# Mutating a minibinder against a PadR domain

The target, a transcription regulator PadR N-terminal domain-containing protein from Actinomycetes, poses a problem of mixed chemistry. Its site sets aromatic rings and a proline-bearing loop beside positively charged arginines, so a binder has to cover nonpolar surface without stranding polar groups away from water.

Target sequence: MRLTIPIAKVLAVFLSDVDAARYGVDLMEQSGLGSGTIYPILQRLQTAGWVSSQWEEGDPVSLGRPVRRYYLLTPDGAEQARQRLAELHQSTATSPSIAKVVRPA

Starting minibinder, 94 residues: SEDIFIWFGPKGGIYIEFNGKPYEAYLDDDGNLTVILDDKGKVLNIPLKDFKDAKTLEEVREVLEKKYKEEVSEKDLEMVIFLILAILEKLKNQ

Co-folded model of the target and the binder:
């Protein structure tokens, strides 16, 4: 899977706390990406086996709303995200804008 | 009869239960609707402007069948119809 700047932003959000369950609206807020960009990225990450999704536990009557879907990095996804962002950081010595989204592994 | 529950959440999130099955959608500020159709992340992207002249269930269905037939299965079609109707009604009251 090729790492683009938008994909790197999404992976950086997940890596900021690998155990945090992420809802789509929170991923949009924290990445600065809109739904038209982020949901195709999430689909690609799920297809790659890097992200999984689950529905909230509980029932809509108790919640007062329908259940929401949340996302987590898989173990492979966490390993791959760290590796790919580290590789991107090494290759971005001449591209200051992408260096802002890359974190050391 | 069919049961649908639609909740319009913060930040453009739209949360649906249709006949016991959950769905999610998101409406951006430009009027582009993203609908997540399955657990593998299949998405349907709909500019609401495609429905600007639609007022009835059958008119919404006709637009979906004309423009989105290959993107939405028959099993999800009714949910998408009711979702679009609900969004159009909400926007009309703004």

All structures and binding outcomes here are computer predictions, and none is measured.

## G9->M and G13->E

The binder starts with glycines on neighbouring strands: G9 makes no lasting contact, and G13 only grazes target V25. What this pair of mutations does, basically, is boost predicted binding. The mutant becomes the best design so far, and both mutations carry forward.

M9 lies against target P66, while E13 meets target V25 and forms a salt bridge with R68. Binder W7 also reaches target P60, and binder Y15 gains contact with target W55 and a hydrogen bond to R68, although binder E24 loses its bond to the target's R69 backbone. Filling empty space and pairing a charge probably both appeal here, but this mutant cannot separate them.

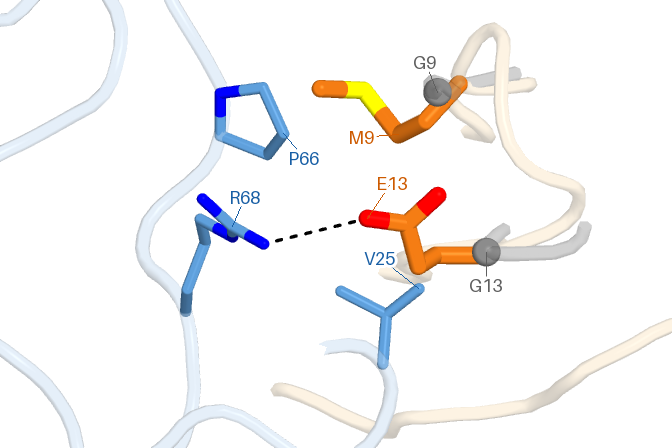
G9->M and G13->E beside target V25, P66 and R68, with old side chains in gray, new ones in orange and target residues in blue. The close-ups each come from a single predicted structure, whose polar contacts are dashed; a bond that most other predictions lack is treated as absent in the text.

## E24->W

Binder E24, on strand 3, rests against target Y39 and R69, hydrogen-bonds to Y39 and Y71, and forms a salt bridge with R69. With tryptophan there, we'd expect far weaker binding than for the best design so far.

No reliable bound structure emerges. The bulky, neutral indole presumably cannot replace a carboxylate among these polar partners.

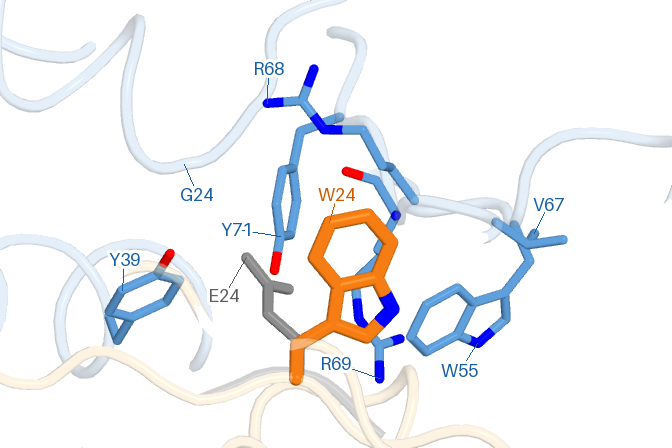
E24->W laid onto the earlier design's pose, with target G24, Y39, W55, V67, R68, R69 and Y71.

## D38->N

D38, in a binder loop, only brushes target R69. Next to the best design so far, the asparagine mutant is predicted to bind about equally well, and it is not kept. N38 is just as marginal to R69, suggesting that this aspartate's charge contributes little.

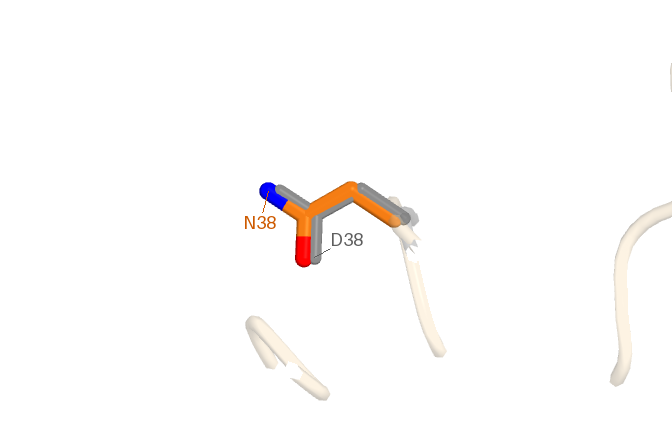
D38->N, with no target residue near enough to draw.

## Y23->F and D28->E

On the binder's third strand, Y23 skims target W55 and D28 skims target S35. With both mutated, binding drops, per the model.

F23 stays peripheral. E28 reaches target G34 and S35, hydrogen-bonding to the serine's side chain and backbone, while binder T34 and D38 gain bonds to target S35 and R69, respectively. These added contacts do not explain the decline.

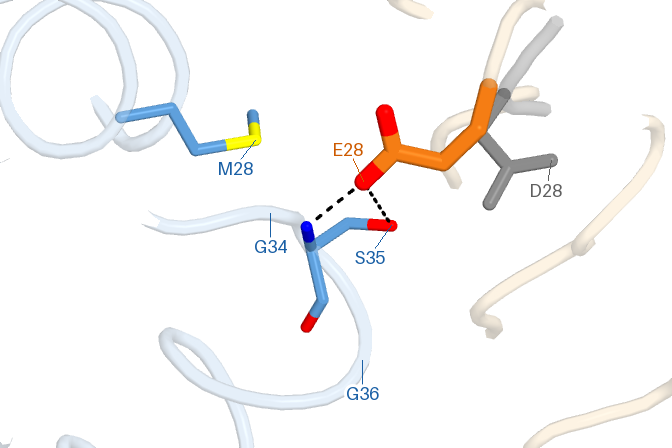
D28->E with target M28, G34, S35 and G36.

## E13->G

This mutation returns binder E13, which touches target V25 and pairs with R68, to glycine while retaining M9. Its effect is to reduce predicted binding sharply.

G13 has no stable contact. Binder Y15 also lets go of target R68, and binder E24 loses its hydrogen bond to target Y39. The glutamate thus appears important in its own right, perhaps partly because it holds R68 in place for Y15.

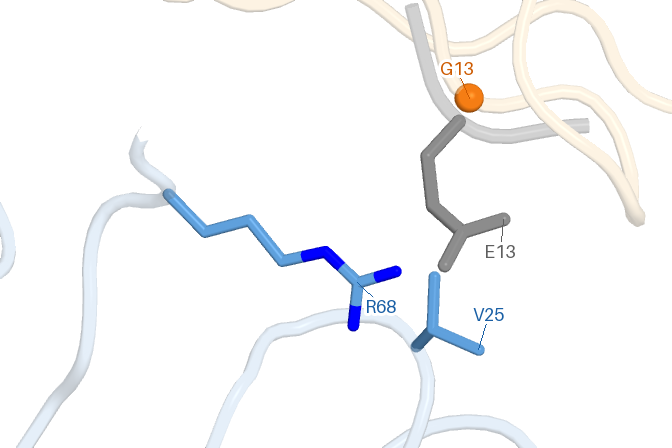
E13->G with target V25 and R68.

## E24->F

Phenylalanine replaces binder E24, the polar partner of target Y39, R69 and Y71. We'd expect this mutant to bind much more weakly than the best design so far.

As with tryptophan, the model cannot settle on a complex. Both rings add bulk and remove the charge and hydrogen-bond acceptors, and either change could be responsible.

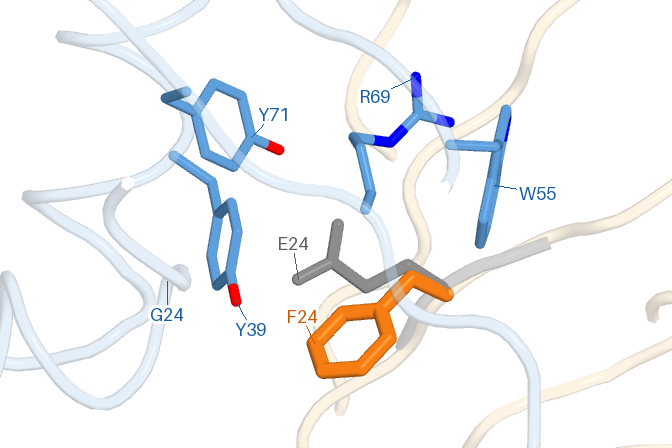
E24->F laid onto the earlier design's pose, with target G24, Y39, W55, R69 and Y71.

## P22->F and Y26->T

On strand 3, binder P22 sits against target W55, and binder Y26 against target M28 and S35. Compared with the best design so far, the double mutant binds far worse in the prediction.

F22 covers target W55 and V67, whereas T26 keeps only S35. The short threonine may leave a gap where the ring was, though the phenylalanine could share the blame.

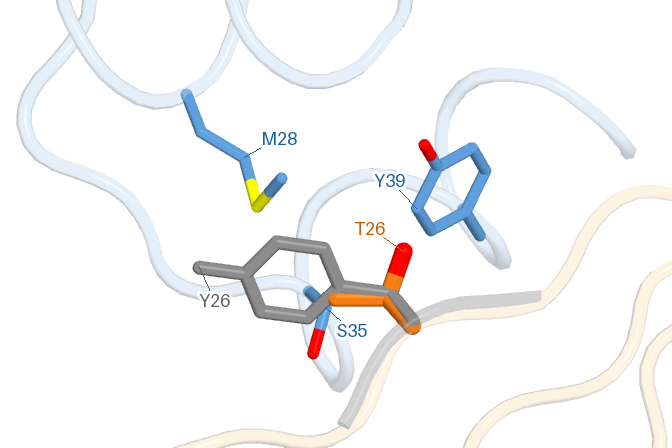
Y26->T with target M28, S35 and Y39.

## Y26->M and D38->E

Binder Y26 again starts against target M28 and S35, with binder D38 at the fringe of target R69. When both change, modelled binding falls steeply.

M26 touches target V25, M28 and S35, and E38 forms a salt bridge with R69. However, binder D39 loses its hydrogen bonds to target Q46 and W55. The cost may lie in the missing ring, the disturbed loop, or both.

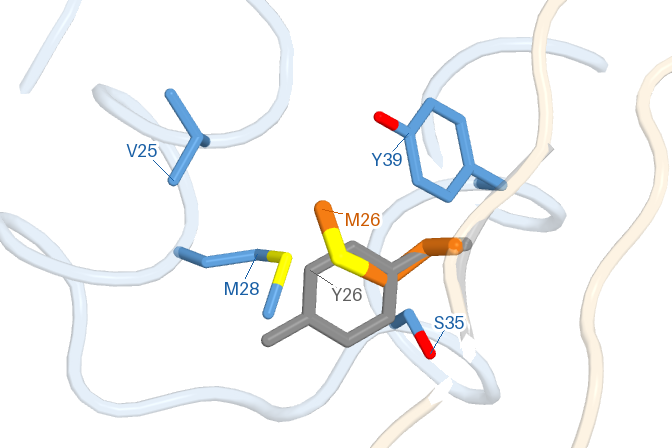
Y26->M with target V25, M28, S35 and Y39.

## Y26->H and T34->I

Here binder Y26, beside target M28 and S35, changes together with T34, a strand 4 residue resting on target Y39. The pair basically leaves predicted binding as it was, and is not carried forward.

H26 contacts target S35 and hydrogen-bonds to Y39, while I34 spans S35, G36 and Y39. Meanwhile binder E24 loses its polar links to target R69 and Y71, and binder D39 its bond to target W55. Gains and losses may cancel. Together with the threonine and methionine mutants, this hints that a flat ring suits position 26.

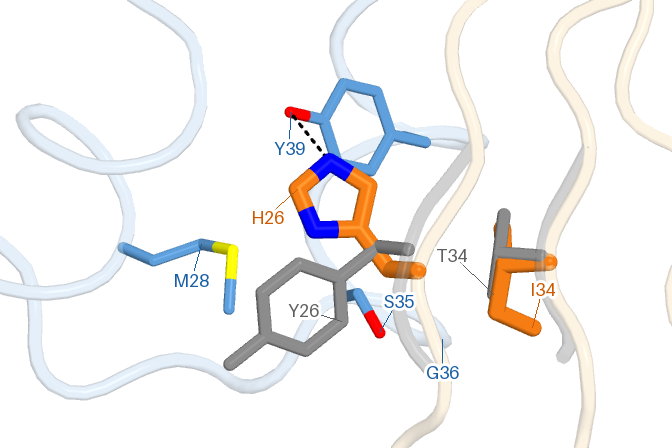
Y26->H and T34->I with target M28, S35, G36 and Y39.

## E13->G and N45->M

Binder E13 engages target V25 and R68, while N45, on strand 5, scarcely reaches target G36 and P40. For this mutant, we'd expect weaker binding than for the best design so far.

M45 settles against G36 and P40, but G13 offers no lasting contact, and binder Y15 again loses target R68. The decline is milder than with E13->G alone, so the methionine may compensate in part.

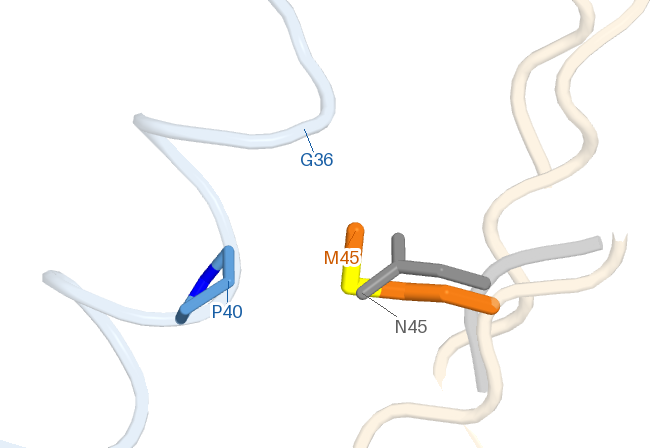
N45->M with target G36 and P40.

## Y15->K and D28->Y

Binder Y15, on strand 2, lies among target W55, P66 and R68 and hydrogen-bonds to the arginine. Binder D28 only grazes target S35. Next to the best design so far, this mutant is predicted to bind far worse.

There is no dependable pose to inspect. Trading a well-surrounded ring for a positive charge near R68 is a plausible cause, but the added bulk at position 28 cannot be excluded.

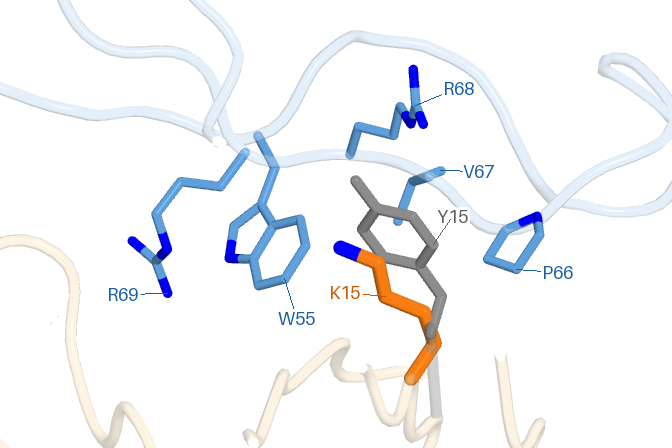
Y15->K with target W55, P66, V67, R68 and R69.

## E89->K

E89, on the binder's second helix, has no persistent contact with the target. With its charge reversed, binding holds steady, per the model, and the mutation is not kept. K89 also finds no partner, probably because it lies outside the interface.

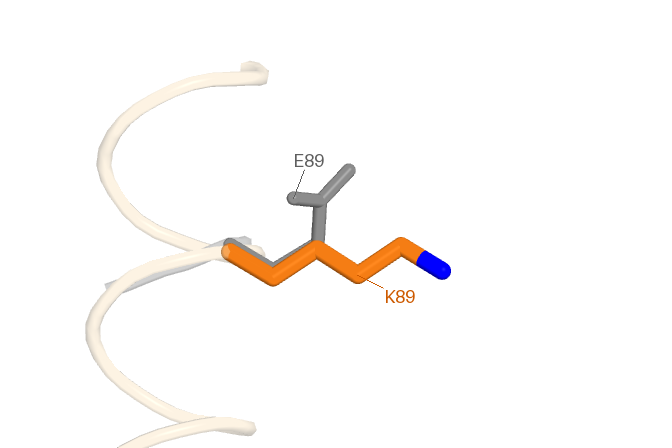
E89->K, with no target residue near enough to draw.

## P22->K

Binder P22 leans on target W55. What lysine does here is improve predicted binding, making this mutant the best design so far. K22 carries forward alongside M9 and E13.

K22 touches both W55 and V67 of the target and forms no salt bridge. Its hydrocarbon stem may supply useful packing, or the strand may benefit from losing proline. Phenylalanine reaches the same residues, but Y26->T obscures its effect.

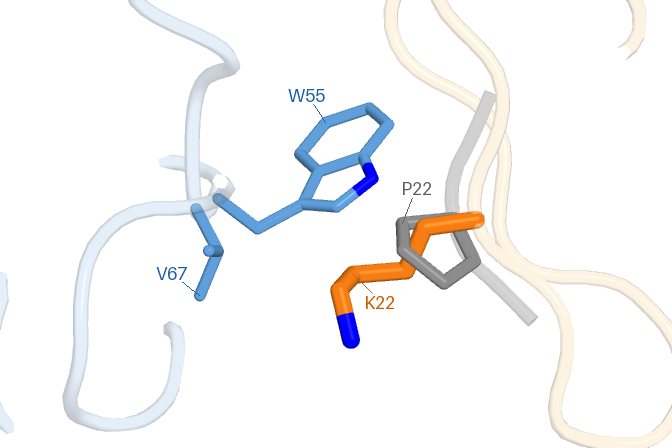
P22->K with target W55 and V67.

## W7->M

On strand 1, binder W7 spans target P60 and P66. With methionine instead, expected binding is far weaker than for the best design so far.

M7 retains P66 but misses P60, and binder E24 no longer nestles against target R69. Aromatic faces pair well with proline rings, and the broad indole probably covers surface that a narrow chain cannot.

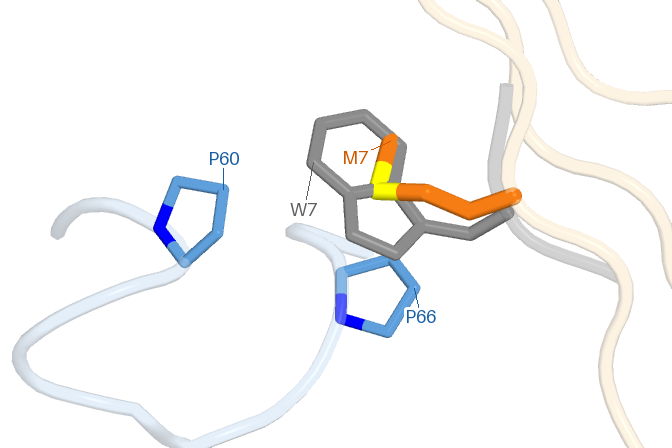
W7->M with target P60 and P66.

## E13->H

Histidine replaces binder E13, which sits by target V25 and pairs with R68. Against the best design so far, this mutant binds much worse in the model.

H13 contacts target G24 and V25 and hydrogen-bonds to Y39, but the salt bridge disappears, as does binder Y15's bond to R68. Read with the glycine mutants, this suggests that the position needs negative charge as well as a side chain to fill it.

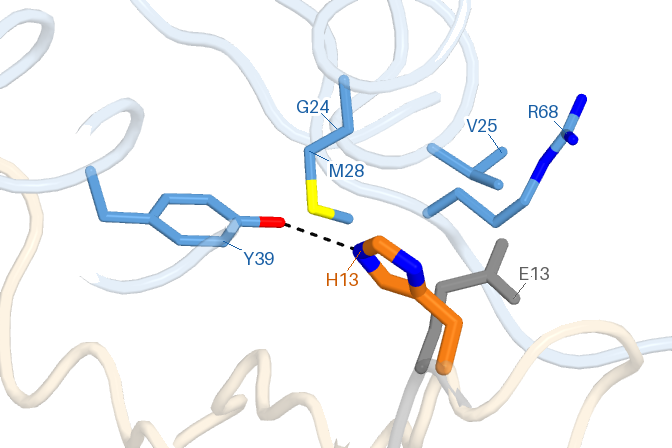
E13->H with target G24, V25, M28, Y39 and R68.

## T34->I and I36->V

Binder T34 and I36, on strand 4, both rest on target Y39. With the two mutated, computed binding stays about level, and neither mutation is kept.

I34 extends to target S35 and G36, and both new residues maintain contact with Y39. This patch seems to tolerate different branched side chains.

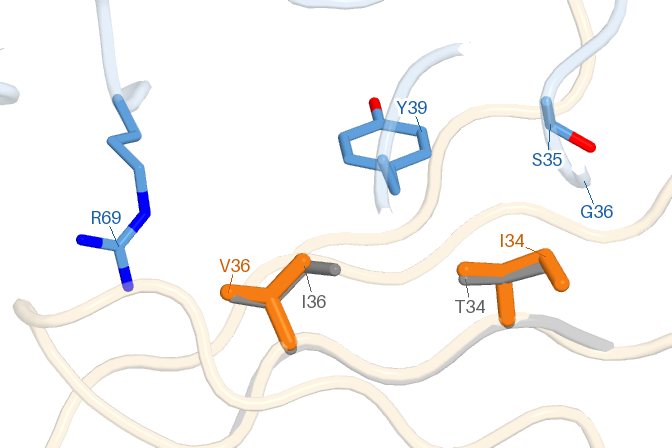
T34->I and I36->V with target S35, G36, Y39 and R69.

## I81->V

Binder I81, in helix 2, makes no sustained contact with the target. Shortening it to valine leaves predicted binding essentially unchanged, and I81 stays. V81 is equally uninvolved, which likely explains the result.

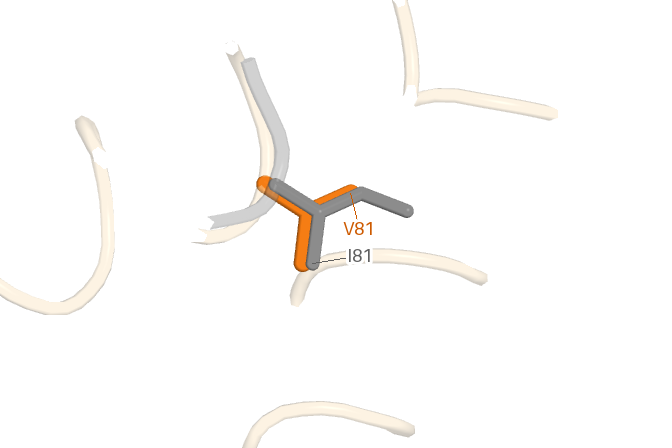
I81->V, with no target residue near enough to draw.

## E17->D

Binder E17, on strand 2, just brushes target P60. For the aspartate mutant, we'd expect binding on par with the best design so far, and it is not adopted. The shorter D17 has no regular contact, so that slight touch appears dispensable.

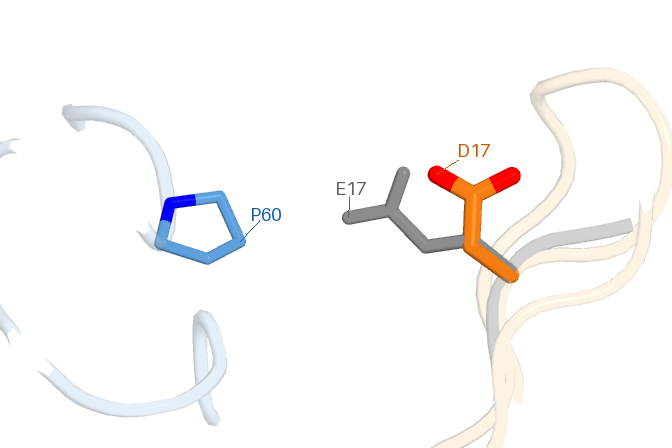
E17->D with target P60.

## The final design: G9->M, G13->E and P22->K

The best design overall carries these three mutations. It is predicted to bind far better than the start, with a confidently modelled interface.

Final sequence: SEDIFIWFMPKGEIYIEFNGKKYEAYLDDDGNLTVILDDKGKVLNIPLKDFKDAKTLEEVREVLEKKYKEEVSEKDLEMVIFLILAILEKLKNQ

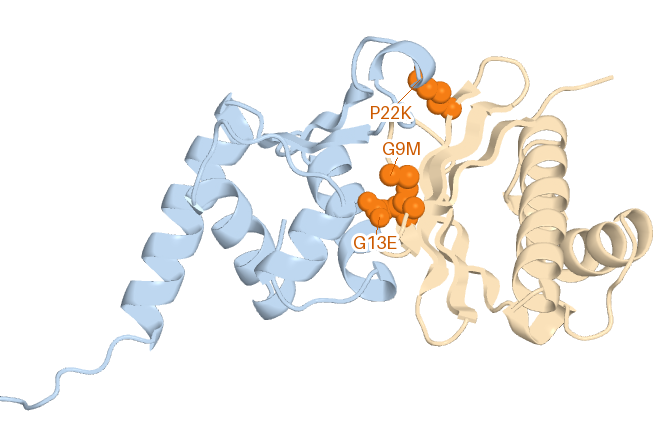
The whole final complex, with the target in pale blue, the binder in pale orange and the side chains changed from the start as orange spheres.

## What this target wants from a binder

The predictions favor carboxylates facing the target's arginines. Binder E13 pairs with target R68, and binder E24 pairs with target R69 while bonding to Y39 and Y71. Binder D39 and K11 add salt bridges to target R69 and E29, respectively, though neither is tested by mutation.

Around these charges, the model favors broad packing: binder W7 across target P60 and P66, binder Y15 among target W55, P66 and R68, and lysine over proline at position 22, against target W55 and V67. A ring also seems suitable at binder position 26, although the evidence there and at Y15 comes from double mutants. Binder M9 adds contact with target P66, of unknown value alone, and branched residues at binder positions 34, 36 and 43 cover target Y39.

The predictions argue against large aromatics at binder position 24, glycine or histidine at 13, and trading the indole at 7 for a slim chain. Extra contacts alone do not ensure better predicted binding, and the favored designs add packing while keeping both target arginines paired.